Mutational analysis of a minibinder against a DUF306 domain-containing protein

The target is a DUF306 domain-containing protein from Echinimonadaceae, possibly a single domain of it, with the sequence: MRLKLFVLASMWFVWGCASTSQDITAESGKVPSVEQLVHHHYNLEMVDGVKLSDMLGQPLEAGKRPDIEFQEGLRLAGIAGCNRFMGQGTLERGALSMAPGPSTRMACIGELAKVEQLVFTVLNEGALIRIKDQQLILLHQDHTLVYQLADYVY

The starting design is a 66-residue minibinder: SEEELLAYREQYARQAFLQFMDKYRYLTKRAEEEGFSEEEFERKARKLLEKYLEMMEEGAYVQPPQ

A model of the two together, with the target as the first chain:
């Protein structure tokens, strides 16, 4: 736990050498606009520095991979861990949150159940959101979710 | 127990983060209404983050009330 706090601190305090107004921390990436998010789809790749495939011992099938799609009006949809969800998003200068909305209710066990609980916590309580090198980064407390940009949704 | 102490400290950390997020969201609304420069917003946001990190560092040593 204490190591994760140190990483969060370095993200904010390293900016002292950067003069750009768009970065709160240079290491955490850039604050996205709504226009940059809408119509894009991101697949969950890492949780707290660990690849999802390593956590599960194998890659997930396409269509079962946890993801977030940012839809028109900043509605969010995707797979949290096992269950699909939808919700109205709000973006406030790099703070993202999602109002609770409908979700499926299938049984979710093991590592994916932990991921699902974390994803709902992160979205419903709110997170700092950044974009870096086609990755979407959500920061909540000492947790980091890294999503990778999927192909453009046609 | 050690498990209870860790749970207490985790809840302390969660509450510190929620407080930071509430203040950060309020700051963003003020920035829009008052027209803060990016530099002024970053300065104020940095102070909020510094306070949160101080609480997290202190939180590593908190004890449940007896």
């Amino acid at each position: 736990m204490r190591l994760k706090l140190f990483v969060l601190a370095s993200m904010w305090f390293v900016w002292g050498c950067a003069s750009t107004s768009q970065d709160i921390t240079a290491e955490s990436g850039k604050v996205p606009s709504v226009e940059q998010l809408v119509h894009h789809h991101y697949n969950l790749e890492m949780v707290d520095g660990v690849k999802l495939s390593d956590m599960l011992g194998q890659p997930l099938e396409a269509g079962k991979r946890p993801d977030i799609e940012f839809q028109e009006g900043l509605r969010l949809a995707g797979i949290a861990g096992c269950n699909r969800f939808m919700g109205q998003g709000t973006l406030e200068r790099g703070a993202l949150s999602m109002a609770p909305g409908p979700s499926t209710r299938m049984a979710c066990i093991g590592e994916l159940a932990k991921v699902e609980q974390l994803v709902f916590t992160v979205l419903n309580e709110g997170a700092l959101i950044r974009i870096k090198d086609q990755q979407l980064i959500l920061l909540h407390q000492d947790h980091t979710l890294v999503y990778q940009l999927a192909d453009y949704v046609y | 127990s050690e498990e209870e102490l860790l749970a207490y400290r985790e809840q302390y950390a969660r509450q510190a983060f929620l407080q930071f997020m509430d203040k950060y969201r309020y700051l963003t609304k003020r920035a829009e209404e008052e027209g803060f420069s990016e530099e002024e917003f970053e300065r104020k946001a940095r102070k909020l983050l510094e306070k949160y990190l101080e609480m997290m560092e202190e939180g590593a040593y908190v004890q449940p009330p007896q």

All structures and outcomes described here are computed predictions of the interface, and none is a laboratory measurement.

The first mutant changes F to L at position 20 in the binder's first helix, where the phenylalanine rests against target L128. Assuming the binder acquires this mutation, the complex is predicted to be less stable. The mutant has no reliable placement on the target, which suggests that leucine, although hydrophobic, cannot replace the broad aromatic ring.

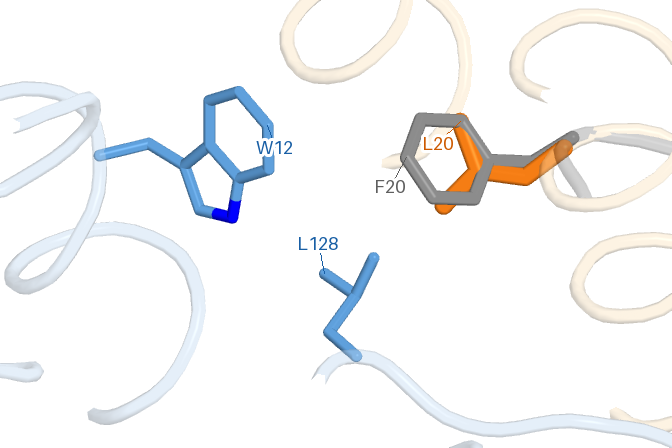
F to L at position 20, overlaid on the earlier pose, with the old side chain in gray, the new one in orange and target W12 and L128 in blue. Dashes in these pictures mark polar contacts in a single prediction; the text follows the consensus of the predictions, so the two can differ.

The second mutant combines F to L at position 20 with F to H at position 41 in the second helix. The original rings touch target L128 and R93, respectively. As a result of these mutations, predicted affinity decreases. No dependable binding geometry emerges, and since the leucine is unfavorable alone, the histidine's effect is unknown.

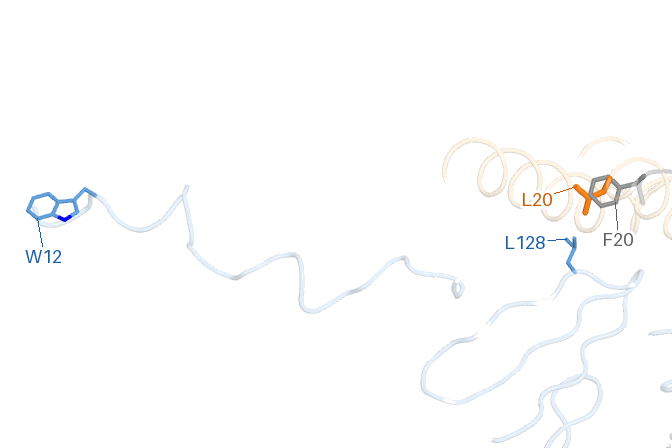
F to L at position 20, with target W12 and L128.

The next mutant changes L to H at position 18, which lies against target E125, and E to S at position 42, which grazes target D23. Carrying both, the binder is expected to bind worse than the running best, still the starting design. Its placement is uncertain. Histidine may cover the aliphatic part of E125 less well than leucine does, but neither mutation is tested alone.

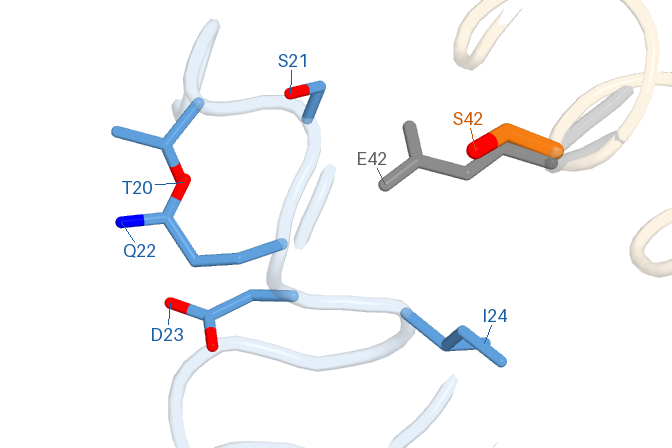
E to S at position 42, overlaid on the earlier pose, with target residues T20 to I24.

Another mutant pairs F to W at position 41 with L to E at position 53. Binder F41 contacts target R93, whereas L53, also in the second helix, has no consistent target partner. With these mutations, the modelled complex is less stable, and the new contacts cannot be assigned. Either the larger ring or a charge at a formerly hydrophobic position could be responsible.

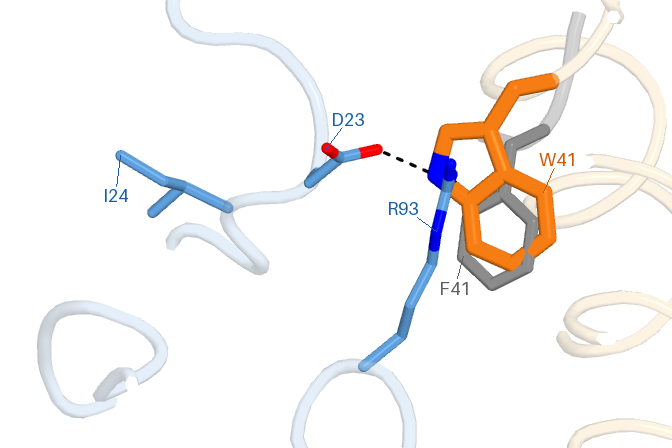
F to W at position 41, with target D23, I24 and R93.

The fifth mutant changes A to D at position 31, in the first helix and just within reach of target R93, and A to V at position 45, in the second helix and without a lasting target contact. As a result, computed affinity falls. An aspartate could in principle pair with R93, but the binder takes no well-defined position, so contacts cannot explain the loss.

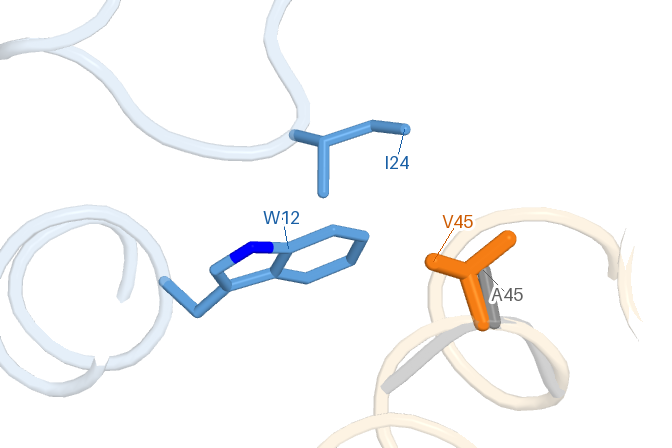
A to V at position 45, overlaid on the earlier pose, with target W12 and I24.

The sixth mutant changes only F to W at position 17, a first-helix site lying against target H140 and Q141. Carrying this mutation, the binder is predicted to bind far better than the running best, and takes its place. W17 keeps both contacts, reaches target L139 and forms a hydrogen bond to the backbone of target G126. The indole offers a larger surface and an NH donor that phenylalanine lacks, which probably explains the gain. The binder also shifts: its R14 now lies against target E125 in addition to forming a salt bridge with it, while its R25 loses a hydrogen bond to the E125 backbone.

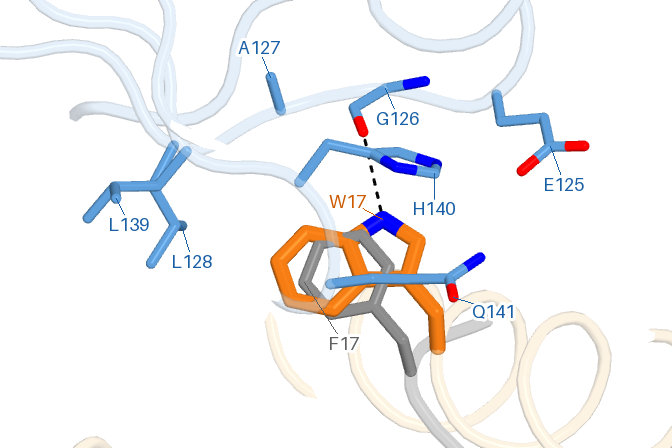
F to W at position 17, with target E125 to L128 and L139 to Q141.

On this background, the next mutant changes F to Y at position 20 and Y to E at position 24. Both original first-helix residues touch target L128, and Y24 also contacts target A95 and hydrogen bonds to the backbone of target R93. Assuming the binder acquires both mutations, the complex is expected to be far less stable. No trustworthy arrangement is found. Replacing a ring with a carboxylate beside nonpolar target residues is a plausible cause, although the added hydroxyl at position 20 may contribute.

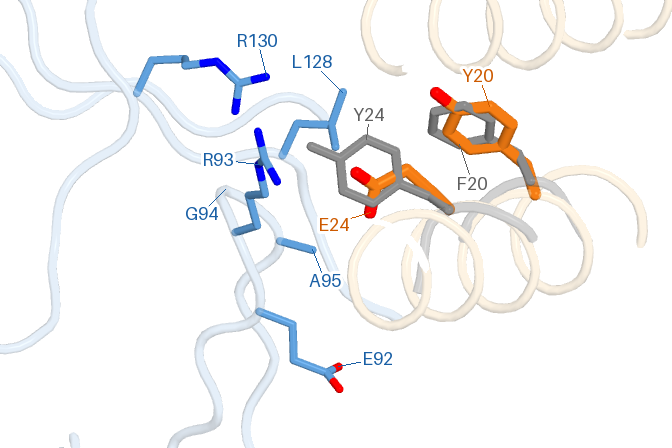
Y to E at position 24 and F to Y at position 20, overlaid on the earlier pose, with target E92 to A95, L128 and R130.

The eighth mutant changes L to F at position 18, where the leucine sits against target E125. As a result of this mutation, predicted affinity drops sharply. F18 still touches E125 and binder Y52 gains a contact with target Q141, but binder R14 loses its packing against E125. The bulkier ring may displace the arginine one helical turn away, though these modest changes do not fully explain so large a loss.

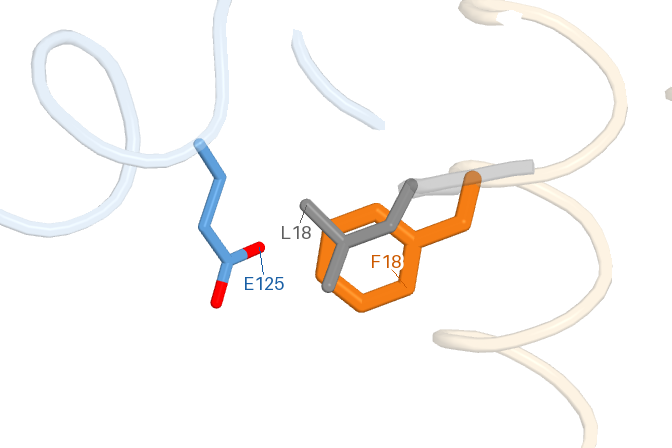
L to F at position 18, with target E125.

The following mutant changes A to R at position 45 and M to Q at position 56, two second-helix sites that do not consistently reach the target. Carrying the pair, the binder is modelled as binding better, and becomes the running best. R45 forms a salt bridge with target E27, although it also approaches the positive charge of target R130. Q56 brushes target D142, and binder L53 now meets target I24. Closer engagement of the second helix is the likely benefit, but it cannot be credited to either mutation alone.

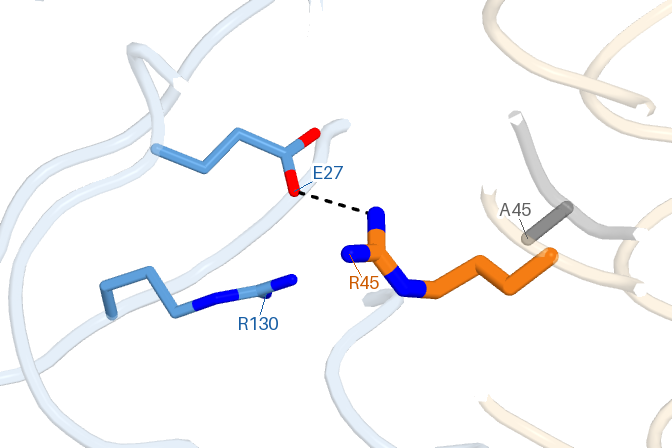
A to R at position 45, with target E27 and R130.

The tenth mutant changes A to M at position 13, in the first helix at the fringe of target Q141, and F to L at position 41, which rests on target R93. With both in place, the complex is predicted to be less stable. M13 remains peripheral, and L41 hardly reaches R93. Binder Y24 trades its hydrogen bond to the R93 backbone for one to target R130, and binder R45 bonds to that backbone instead. Binder M21 gains contact with target L128, while L53 leaves target I24. Poorer coverage of R93 may underlie this rearrangement, though the methionine's part is unresolved.

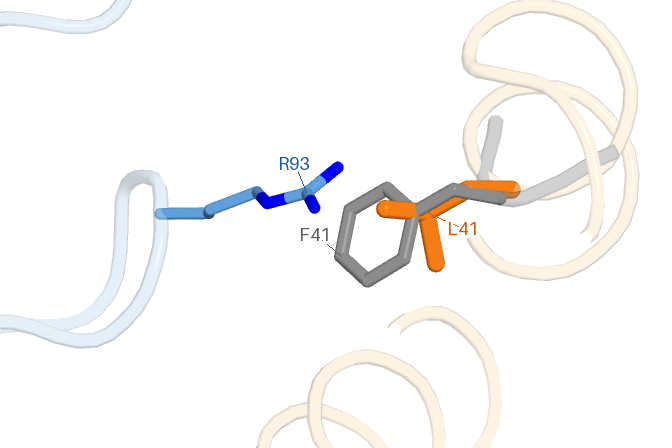
F to L at position 41, with target R93.

The next mutant changes F to Y at position 20, against target L128, and R to Y at position 25. In the running best, this first-helix arginine lies along target E92, forms a salt bridge with it and again hydrogen bonds to the backbone of target E125. Following these mutations, computed affinity decreases greatly, and the binder cannot be placed with confidence. Losing a positive charge near two glutamates is a reasonable explanation, but Y20 is shared with an earlier large loss and may matter too.

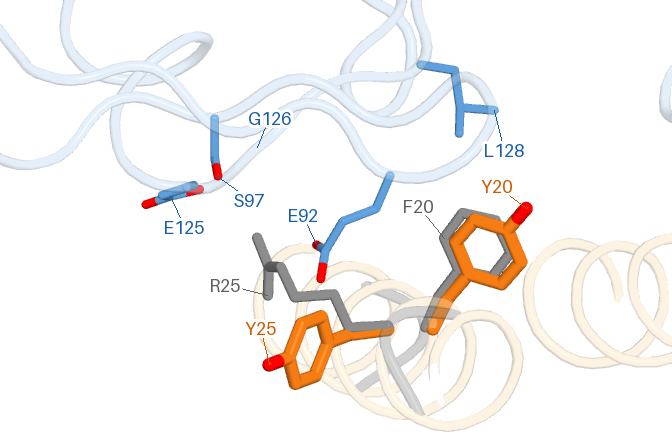
R to Y at position 25 and F to Y at position 20, overlaid on the earlier pose, with target E92, S97, E125, G126 and L128.

The twelfth mutant changes W to Y at position 17 and L to F at position 49. W17 bonds to the target G126 backbone and touches target L128 and L139 to Q141, while L49, in the second helix, skims target I24 and E27. Carrying these mutations, the binder is expected to bind far worse than the running best. Its contacts are undetermined. Tyrosine, like the original phenylalanine, probably cannot reproduce the indole's shape and hydrogen bond geometry, although crowding at position 49 is also possible.

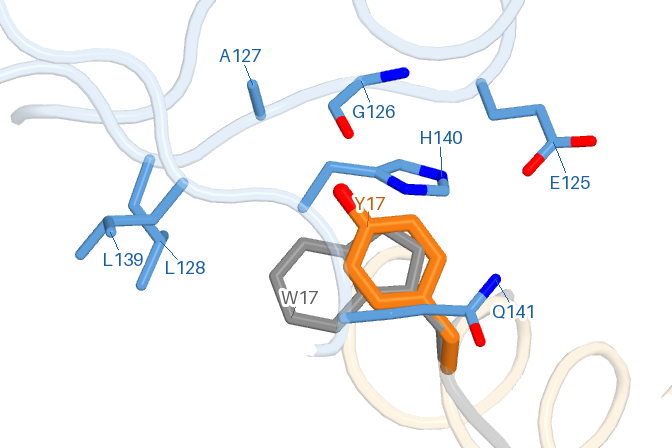
W to Y at position 17, overlaid on the earlier pose, with target E125 to L128 and L139 to Q141.

Another mutant changes L to I at position 49, in marginal contact with target I24 and E27, and A to K at position 60, a second-helix site with no regular target partner. Assuming the binder acquires both, the complex is predicted to be more stable, and this mutant becomes the running best. I49 settles against I24, as does binder Y52, while K60 still has no steady partner. Isoleucine's branching may fit this hydrophobic spot better, but an indirect contribution from the lysine cannot be excluded.

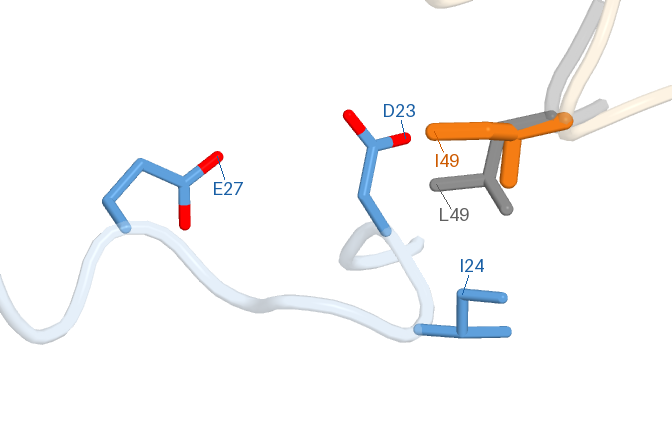
L to I at position 49, with target D23, I24 and E27.

The fourteenth mutant changes R to V at position 14 and Q to F at position 56. R14 lies against target E125 in a salt bridge, and Q56 lightly touches target Q141 and D142. As a result of the pair, modelled affinity falls steeply, with no reliable geometry for the complex. Valine cannot form the salt bridge, and phenylalanine may suit its polar neighbors poorly, so either could contribute.

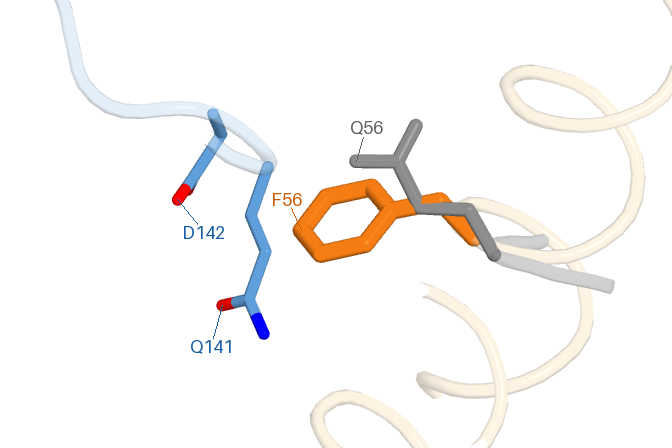
Q to F at position 56, with target Q141 and D142.

The next mutant changes F to T at position 20, on target L128, and E to R at position 38. This second-helix glutamate pairs with target R93 in the starting design but now only grazes it. Carrying both mutations, the binder is predicted to bind far worse than the running best. It finds no convincing placement. Threonine probably covers too little of L128, consistent with the leucine result, and the new arginine may repel R93.

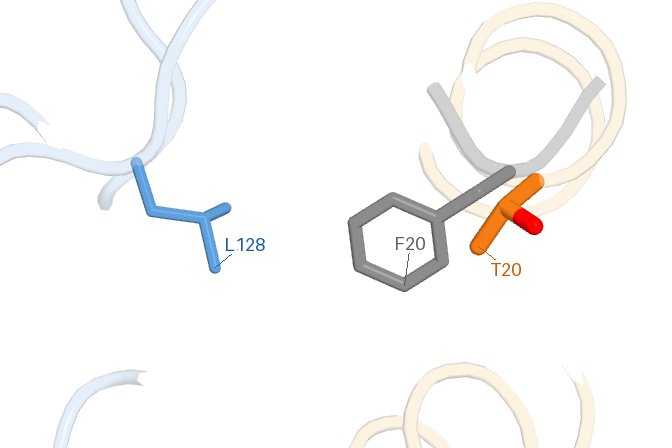
F to T at position 20, overlaid on the earlier pose, with target L128.

A further mutant changes R to Q at position 25 and R to P at position 45. In the running best, R25 rests on target E92 and R45 lies near target R130, neither retaining its salt bridge. With these mutations, the complex is expected to be far less stable. The new contacts cannot be resolved. Proline lacks a backbone NH and probably disrupts the second helix, although shortening and neutralizing residue 25 may add to the cost.

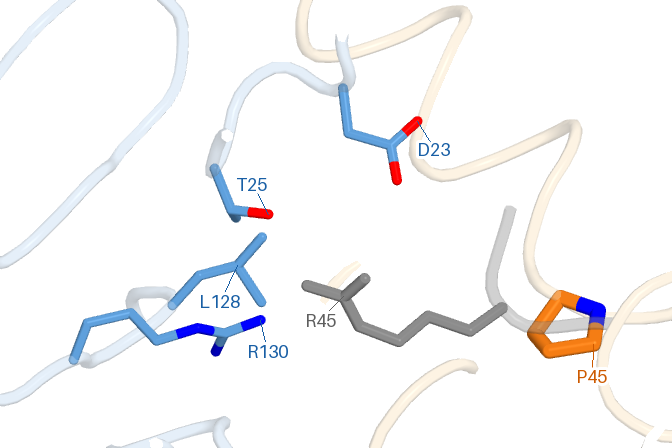
R to P at position 45, overlaid on the earlier pose, with target D23, T25, L128 and R130.

The seventeenth mutant changes M to F at position 21, where the first helix meets target G126, and Y to T at position 52, where the second meets target I24. As a result, predicted affinity decreases greatly. No clear binding mode remains. A rigid ring may fit against the glycine less well than flexible methionine, and threonine may be too short to reach I24, but the two effects are not separated.

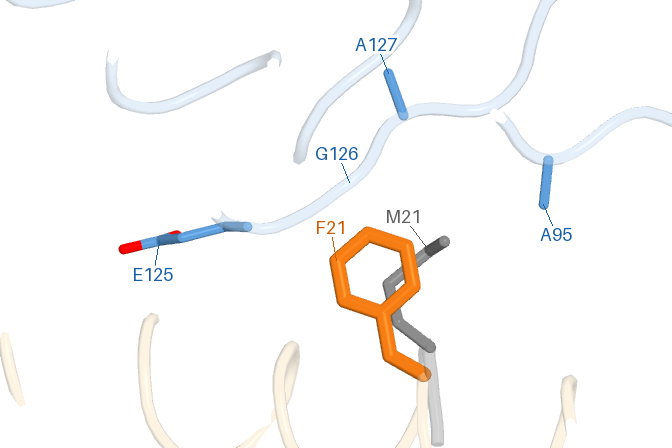
M to F at position 21, overlaid on the earlier pose, with target A95 and E125 to A127.

The best design overall, predicted to bind far better than the start and with a confidently modelled interface, carries the new residues W17, R45, I49, Q56 and K60: SEEELLAYREQYARQAWLQFMDKYRYLTKRAEEEGFSEEEFERKRRKLIEKYLEMQEEGKYVQPPQ

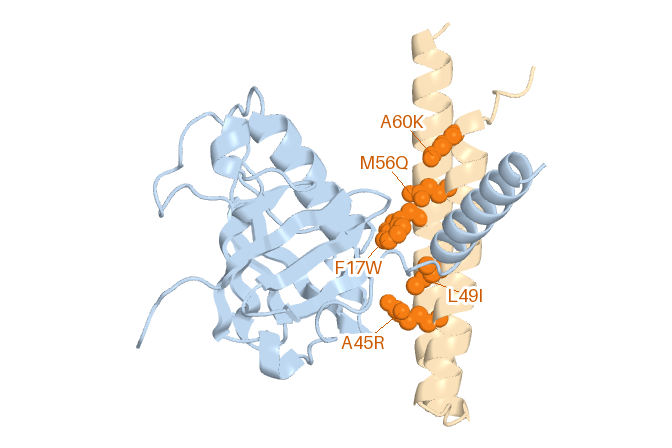
The whole final complex, with the target in pale blue, the binder in pale orange and the side chains that differ from the start as orange spheres.

Against this target, the predictions most clearly favor tryptophan at binder position 17, where it bonds to the target G126 backbone and covers target I24 and L139 to Q141. Along the same helix, they favor phenylalanine at 20 against target L128 and leucine at 18 against target E125. Evidence from paired mutations, which is less direct, supports keeping arginines at 14 and 25 beside target E125 and E92, flexible methionine at 21 over target G126, and tyrosine at 24 against target R93, A95 and L128. Binder T28 also touches target E92 and R93, but is untested.

On the second helix, the predictions favor phenylalanine at 41 against target R93 and a hydrophobic group of I49, Y52 and L53 around target I24. Binder R45 and Q56 are supported only as a pair, and the salt bridge from R45 to target E27 does not persist. The predictions disfavor a smaller side chain at 20 and a ring at 18. With the caution that paired mutations require, they also disfavor removing the arginines at 14 and 25, introducing acidic residues at 24 or 53, and placing proline within the second helix.